# Mutating a nanobody against a Knr4/Smi1-like protein

How can a binder cover nonpolar side chains when charged groups lie right beside them? Burying hydrocarbon is generally favorable, but taking water away from a carboxylate is costly unless a polar partner replaces it. Our site, on a Knr4/Smi1-like domain-containing protein from Flavobacteriales, poses this problem with a mixture of aliphatic, aromatic and acidic residues.

Target sequence: MKTEITESENSITLADIQNVETEFNFTMPENLKKLYLKYNGGVVGDGYYEINSIKYGQVKIEDTIDSLQITEKHIPREYLPFASTAVGHILCIYIGNDSKKGQIYLFRYDEMEPTFYSKTLEEFFKINSIDDL

Starting nanobody (VHH): DVQLQESGGGLVQAGGSLRLSCAASGSISDMWWSGWWRQAPGKEREFVARISGQTRTFLADSVKGRFTISIDSAENTLALQMNRLKPEDTAVYYCFAIRKSGYWGQGTQVTVSS

Folding the sequences together gives this model.
Amino acid sequence: MKTEITESENSITLADIQNVETEFNFTMPENLKKLYLKYNGGVVGDGYYEINSIKYGQVKIEDTIDSLQITEKHIPREYLPFASTAVGHILCIYIGNDSKKGQIYLFRYDEMEPTFYSKTLEEFFKINSIDDL
Amino acid sequence: DVQLQESGGGLVQAGGSLRLSCAASGSISDMWWSGWWRQAPGKEREFVARISGQTRTFLADSVKGRFTISIDSAENTLALQMNRLKPEDTAVYYCFAIRKSGYWGQGTQVTVSS
Repeated sequence: MKTEITESENSITLADIQNVETEFNFTMPENLKKLYLKYNGGVVGDGYYEINSIKYGQVKIEDTIDSLQITEKHIPREYLPFASTAVGHILCIYIGNDSKKGQIYLFRYDEMEPTFYSKTLEEFFKINSIDDL
Repeated sequence: DVQLQESGGGLVQAGGSLRLSCAASGSISDMWWSGWWRQAPGKEREFVARISGQTRTFLADSVKGRFTISIDSAENTLALQMNRLKPEDTAVYYCFAIRKSGYWGQGTQVTVSS
């Protein structure tokens, strides 16, 4: 069965992503940028996972970074939040400069410790390349 | 800080309906996620339904077609309309909401008699 993303928000540009990177002082992984340029957020498959949008939409990456990483400090800055589960857990891609780079982690709300979720974003989507979406 | 209080539980015969409400001290419409979980005796708490961004709903398979989740922005409440209730729906129902932190209500008992 092919993984599909539906209900994406309006398309964005690389400049829109760069604005978020500059505002929050991070570098988005290239595979995640490719995803956002193709699908600006949306619902994954049967709807258990939702990808947060950028610039447009109700639940945006900007708001998640500001709330969870800056204000509440629940999620360390090395774990870039980009998605959520139906039960409200937050999915992050690791952006630190170590062996975990690119791995997907899950944070339960009210917990300080990440749980390993998948080795790569592509493995999370069960695909070989973002181009396959 | 948001406080949540459930109401509307009670005893109902199978096939009947109940409407649960969750009152919030903060703006429920500003939550990223709000929804309902339930816990039957001797079981783990299980997901029932959620609404994200006021518009996207997701319901557990066991309640699809029978339950509806909605937000009343004017009353600042989250609602769960439960139709065609079954004895298996008997549980304590908990409201939850997430924006900065997770907030839970204390629960309301729903009992469905056969």

Every structure here is modelled, and every outcome comes from a computed rating of the interface rather than a measurement. Each mutant is compared with its parent, the best design so far. Mutations are always in the binder, whose variable loops are CDR1, CDR2 and CDR3.

## Ser52Ile

Ser52Ile is predicted to be strongly deleterious. In the parent, this CDR2 serine hydrogen-bonds to target Glu50, whereas the mutant cannot be placed reliably on the target. Isoleucine removes the hydroxyl and adds branched hydrocarbon beside a carboxylate, and either change could be costly. Serine stays.

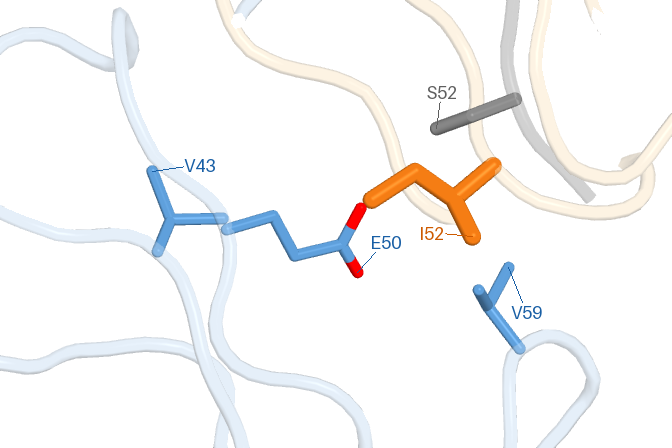
Ser52Ile with target Val43, Glu50 and Val59; in close-ups the old side chain is gray, the new one orange and target residues blue. The close-ups each come from a single predicted structure, whose polar contacts are dashed; the text follows the consensus of the predictions, so the two can differ.

## Gly53Lys

Gly53Lys gives a large predicted loss and is discarded. The CDR2 glycine only grazes target Gln58, and with lysine the binding mode becomes uncertain. So faint a contact explains little, but the loop may need glycine's small size or backbone freedom.

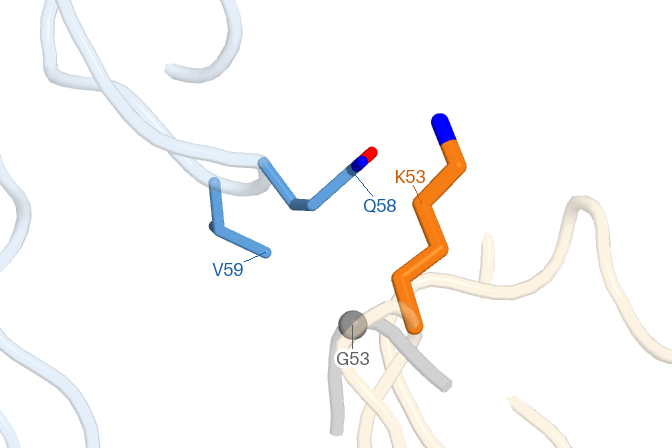
Gly53Lys with target Gln58 and Val59.

## Trp33Leu, Ser52Arg, Arg56Ser and Phe58Arg

The mutant combining Trp33Leu, Ser52Arg, Arg56Ser and Phe58Arg is far inferior by the score. In the parent, CDR1 Trp33 rests against target Ser84 and Gly88, while CDR2 Phe58 covers target Gly47, Tyr48 and Ala86. Binder Arg56 forms salt bridges with target Glu7 and Glu50, the latter also the partner of binder Ser52.

No dependable complex emerges, and the blame cannot be divided among the mutations, all of which are dropped. Adding net positive charge near acidic residues apparently does not make up for removing specific partners.

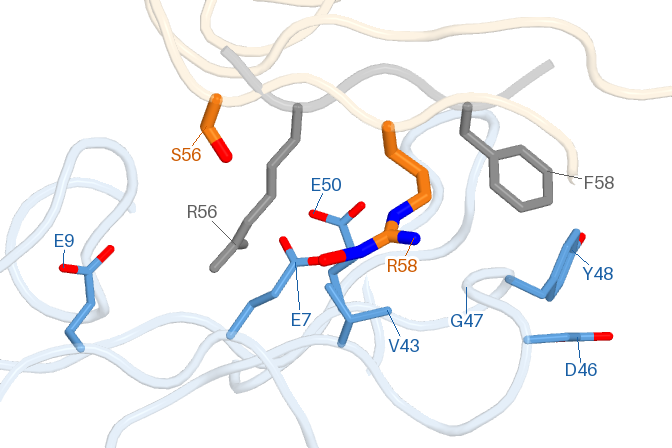
Phe58Arg and Arg56Ser with target Glu7, Val43, Gly47, Tyr48 and Glu50.

## Lys100Gly

Lys100Gly gives a large predicted gain. The CDR3 lysine lies against target Glu72 without forming a salt bridge, while glycine brushes target Ser67, Leu68, Glu72 and Tyr109. Hydrogen bonds appear elsewhere, between the binder's Ser29 backbone and target Gln58, and between binder Arg50 and the target's Gly47 backbone.

Removing a long side chain may let the whole nanobody settle more favorably. This mutant becomes the parent.

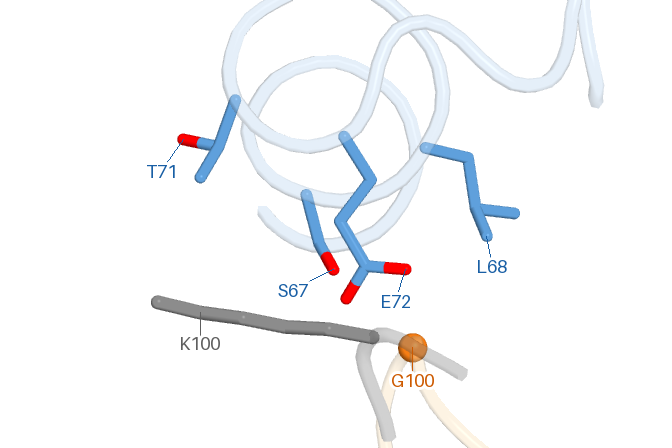
Lys100Gly with target Ser67, Leu68, Thr71 and Glu72.

## Trp32Thr

The Trp32Thr mutant is expected to be a much weaker binder. The CDR1 tryptophan spans target Val59 and the helical residues Asp63, Thr64, Ser67 and Leu68. With threonine, no trustworthy arrangement is found, probably because so short a side chain cannot replace the broad face of an indole ring. Tryptophan is retained.

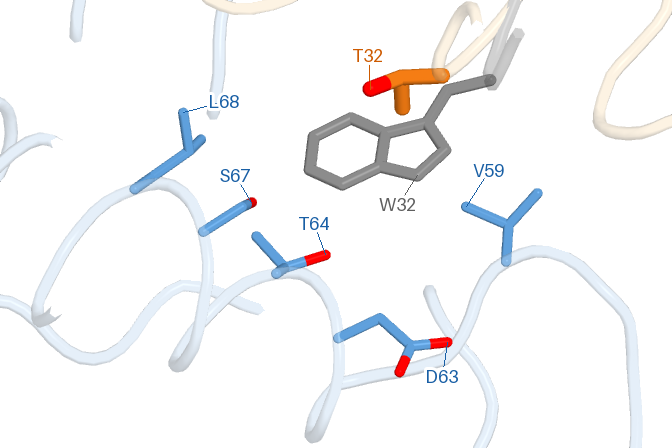
Trp32Thr with target Val59, Asp63, Thr64, Ser67 and Leu68.

## Ser52Thr

Ser52Thr is computed to be unfavorable. Threonine preserves the hydrogen bond from CDR2 to target Glu50 and adds close contact with that residue, so the contacts do not explain the loss. The penalty is milder than with isoleucine, which suggests that the hydroxyl has value. The parent is unchanged.

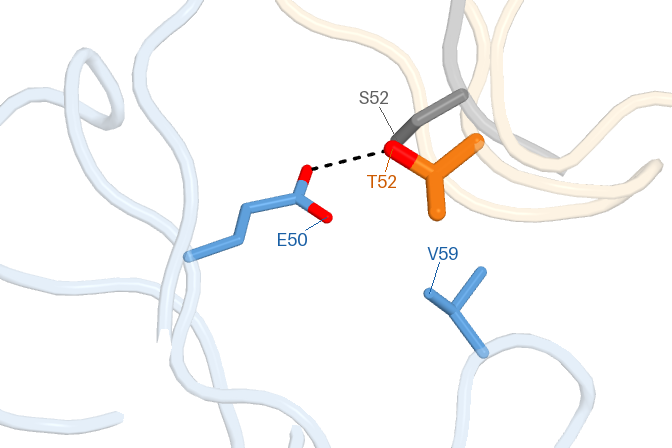
Ser52Thr with target Glu50 and Val59.

## Arg50Lys

Arg50Lys is far inferior by the score and is set aside. Both CDR2 side chains form a salt bridge with target Glu50 and touch target Ala86, but the hydrogen bond to the target backbone moves from Gly47 to Thr85.

Charge alone therefore seems insufficient. Arginine's flat guanidinium group donates hydrogen bonds over a wider span than lysine's amine, and may better serve a carboxylate and a backbone carbonyl together.

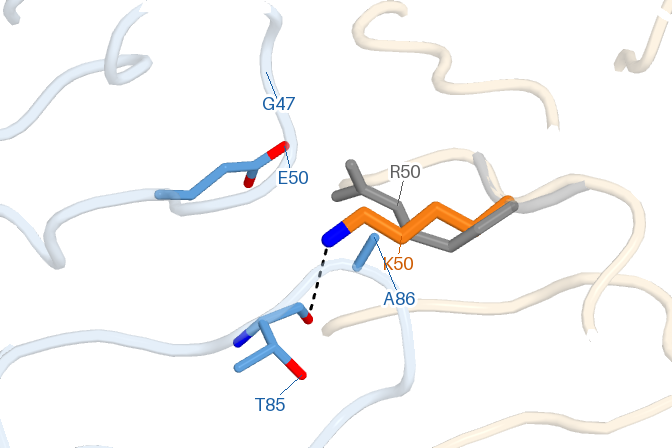
Arg50Lys with target Gly47, Glu50, Thr85 and Ala86.

## Ile98Met

Ile98Met is predicted to be beneficial. In CDR3, isoleucine sits against target Tyr109, while methionine makes only light contact with target Leu68 and Tyr109. Binder Arg50 also gains a hydrogen bond to the target's Thr85 backbone.

The local contacts hardly account for the gain, though a flexible, unbranched chain may ease the fit elsewhere. Met98 is carried forward alongside Gly100.

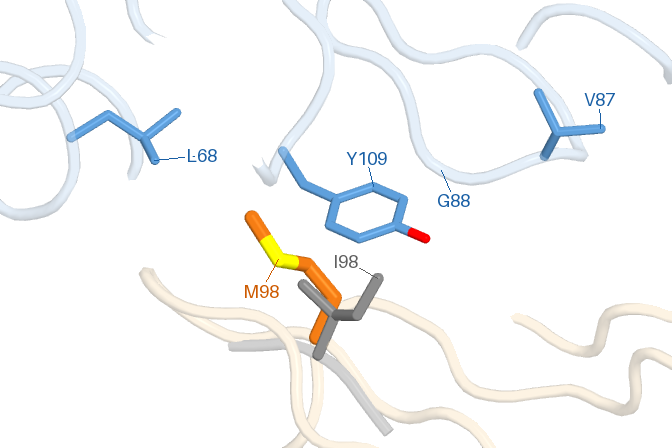
Ile98Met with target Leu68, Val87, Gly88 and Tyr109.

## Arg99Tyr

A large predicted loss follows Arg99Tyr. Neither side chain at this CDR3 position makes persistent contact with the target, so the interface offers no direct explanation. An effect on loop shape is one possibility. The parent keeps arginine.

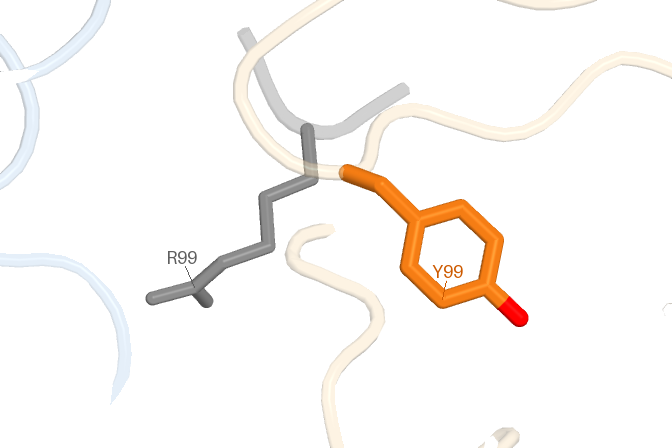
Arg99Tyr, with no target residue near enough to be drawn.

## Ser29Arg, Arg50Met, Phe96Leu and Met98Phe

Together, Ser29Arg, Arg50Met, Phe96Leu and Met98Phe are computed to be highly unfavorable. Binder Met50 touches target Val87 but gives up arginine's bonds to target Glu50 and Thr85. In CDR1, position 29 loses its backbone hydrogen bond to target Gln58, although binder Gln54 gains a bond to that residue. Binder Phe58 also loses contact with target Asp46 and Tyr48.

In CDR3, Leu96 still meets target Tyr109, and Phe98 reaches target Leu68, Ile90, Tyr109 and Met112. This wider nonpolar contact seems unable to repay the losses, though no single mutation can be blamed. None is kept.

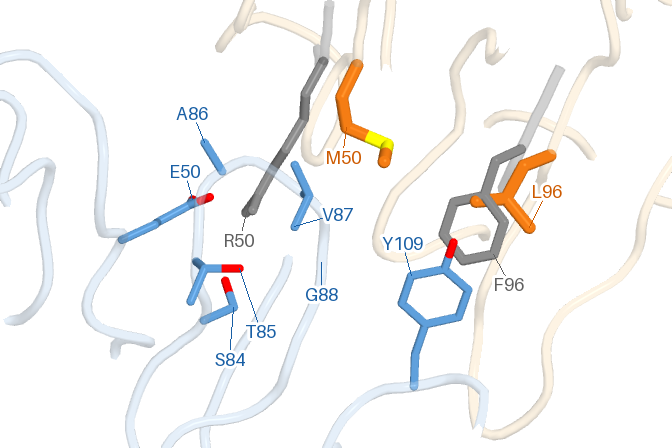
Arg50Met and Phe96Leu with target Glu50, Thr85, Ala86, Val87 and Tyr109.

## Trp32Glu

Trp32Glu is predicted to be severely deleterious and is rejected. The parent's indole covers target Val59, Thr64, Ser67 and Leu68, and the mutant has no well-defined placement. Glutamate, like threonine, presumably offers too little nonpolar surface, and it also brings negative charge near target Asp63.

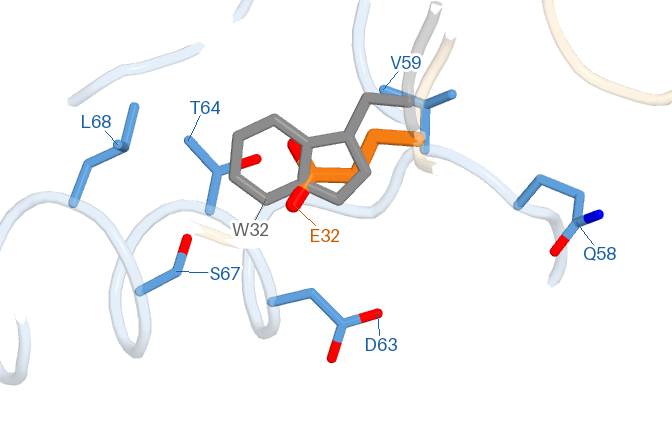
Trp32Glu with target Gln58, Val59, Asp63, Thr64, Ser67 and Leu68.

## Arg50Ile, Gly53Arg, Phe58Leu and Gly100Lys

With Arg50Ile, Gly53Arg, Phe58Leu and Gly100Lys, the nanobody is expected to be a far weaker binder. These mutations remove a salt bridge to target Glu50, take away the ring lying over target Asp46, Gly47, Tyr48 and Ala86, and replace two glycines with long cations.

The modelled complex is too uncertain to show new contacts. Earlier single mutants at binder positions 50, 53 and 100 suggest several possible causes, and the parent stands.

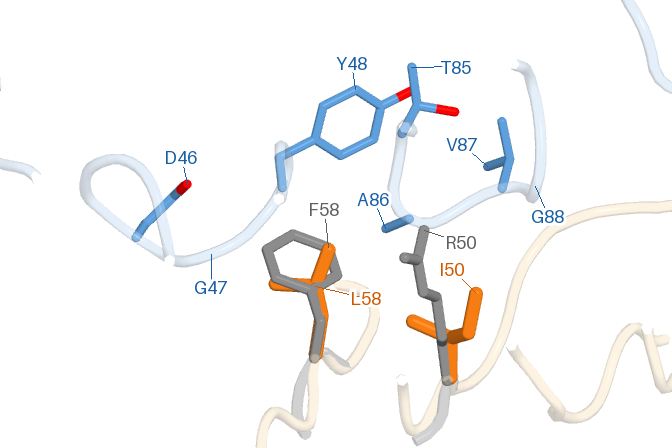
Arg50Ile and Phe58Leu, overlaid on the parent's pose, with target Asp46, Gly47, Tyr48, Thr85, Ala86 and Val87.

## Phe96Leu

On its own, Phe96Leu produces a large predicted loss. The CDR3 phenylalanine leans on target Tyr109, while leucine here holds no lasting contact. A new hydrogen bond from the binder's Ser101 backbone to target Glu72 does not compensate. The ring's reach and flat face probably suit the tyrosine better, and Phe96 remains.

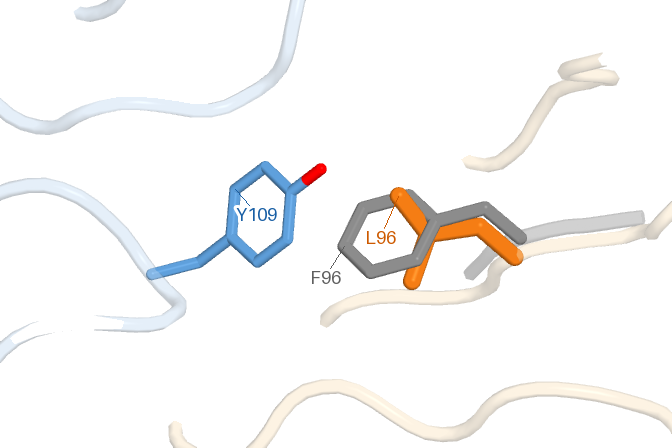
Phe96Leu with target Tyr109.

## Ser52Thr, Phe58Tyr, Arg99Tyr and Gly102Ile

The combination of Ser52Thr, Phe58Tyr, Arg99Tyr and Gly102Ile is superior by the score. In CDR3, Ile102 meets target Tyr109 where glycine had no consistent partner, and Tyr99 skims target Asp63 and Ser67. In CDR2, Thr52 keeps the hydrogen bond to target Glu50, while Tyr58 covers target Gly47, Tyr48 and Ala86 but no longer Asp46. Elsewhere, binder Trp32 gains contact with target Asp63, binder Trp33 trades target Gly88 for Val59, and binder Arg56 presses against target Glu50.

Ser52Thr and Arg99Tyr are each unfavorable alone, so their costs are either outweighed or altered in this setting. The new nonpolar contact from Ile102 is a plausible contributor, but no mutant isolates it. All four mutations enter the parent.

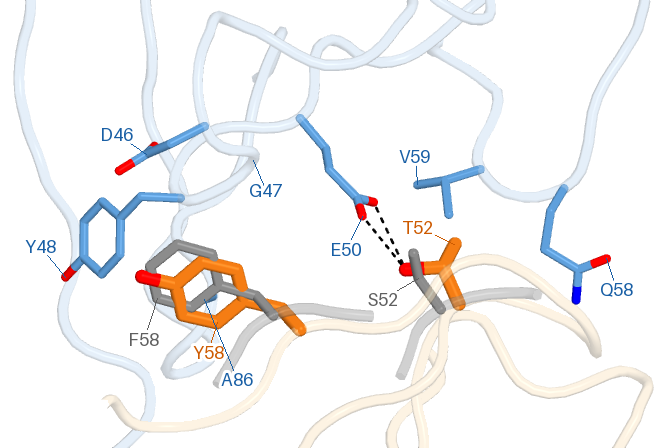
Phe58Tyr and Ser52Thr with target Asp46, Gly47, Tyr48, Glu50 and Ala86.

## Gly53His, Tyr99Phe, Gly100Asp and Ser101Val

Gly53His, Tyr99Phe, Gly100Asp and Ser101Val are jointly computed to be very unfavorable. The parent's Ser101 hydrogen-bonds to target Glu72 and His74, which a valine side chain cannot do. Aspartate at binder position 100 may repel target Glu72, histidine may crowd position 53, and position 99 loses a hydroxyl. Without a reliable complex these explanations remain tentative, and the set is dropped.

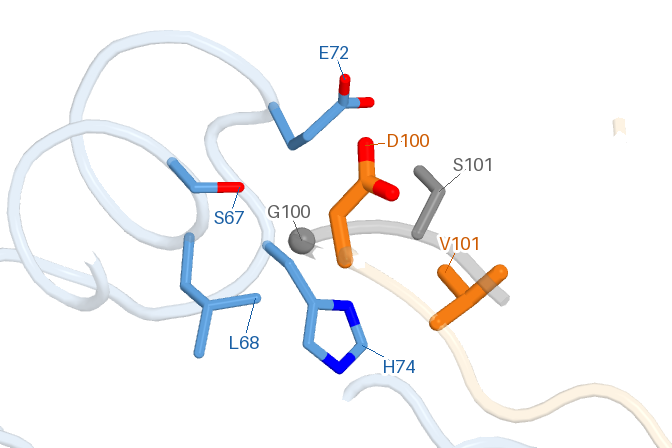
Gly100Asp and Ser101Val with target Ser67, Leu68, Glu72 and His74.

## Asp30Ser

Asp30Ser is predicted to be essentially neutral. Either CDR1 side chain makes only glancing contact with target Gln58, so the charge here appears to matter little. The parent retains aspartate.

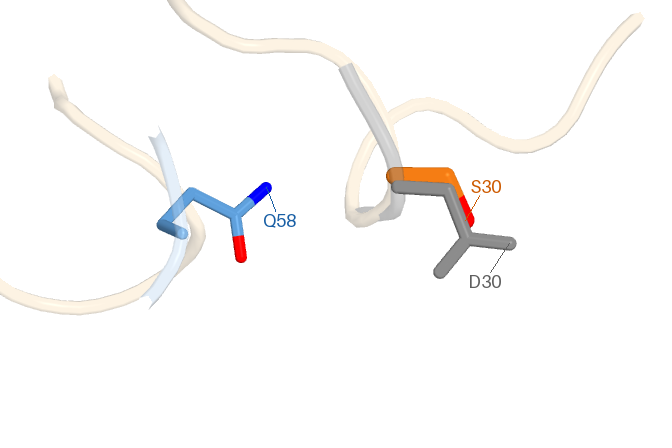
Asp30Ser with target Gln58.

## What the target wants from a binder

The best design carries Ser52Thr, Phe58Tyr, Ile98Met, Arg99Tyr, Lys100Gly and Gly102Ile. Its interface is confidently modelled, and it is expected to be a much stronger binder than the starting nanobody.

Final sequence: DVQLQESGGGLVQAGGSLRLSCAASGSISDMWWSGWWRQAPGKEREFVARITGQTRTYLADSVKGRFTISIDSAENTLALQMNRLKPEDTAVYYCFAMYGSIYWGQGTQVTVSS

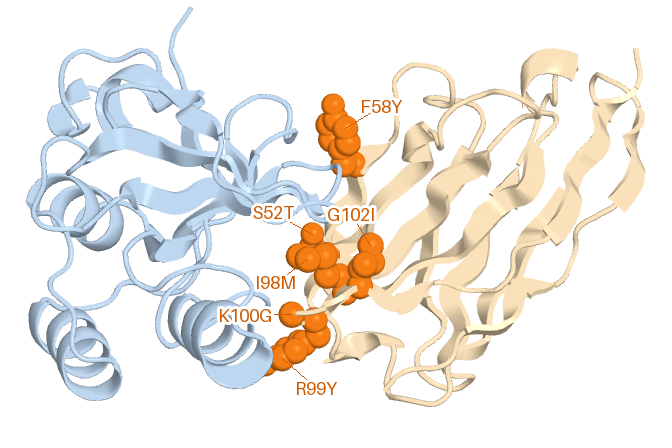
The final complex, with the target pale blue, the binder pale orange and side chains that differ from the start as orange spheres.

The predictions favor specific polar partners for the target's acids. Target Glu50 is served by binder Arg50, Arg56 and a small hydroxyl-bearing residue at 52, and target Glu72 by binder Ser101. Nonpolar patches favor broad rings: binder Trp32 over target Val59 and Leu68, Phe or Tyr at binder position 58 beside target Tyr48, and binder Phe96 near target Tyr109. The framework's Trp37, Phe47 and Trp104 add further cover, though no mutant tests them.

The predictions also favor flexible methionine at binder position 98 and glycine at 53 and 100. They argue against long or charged side chains in place of those glycines, against shrinking the rings at 32 and 96, and against replacing Arg50, even with lysine.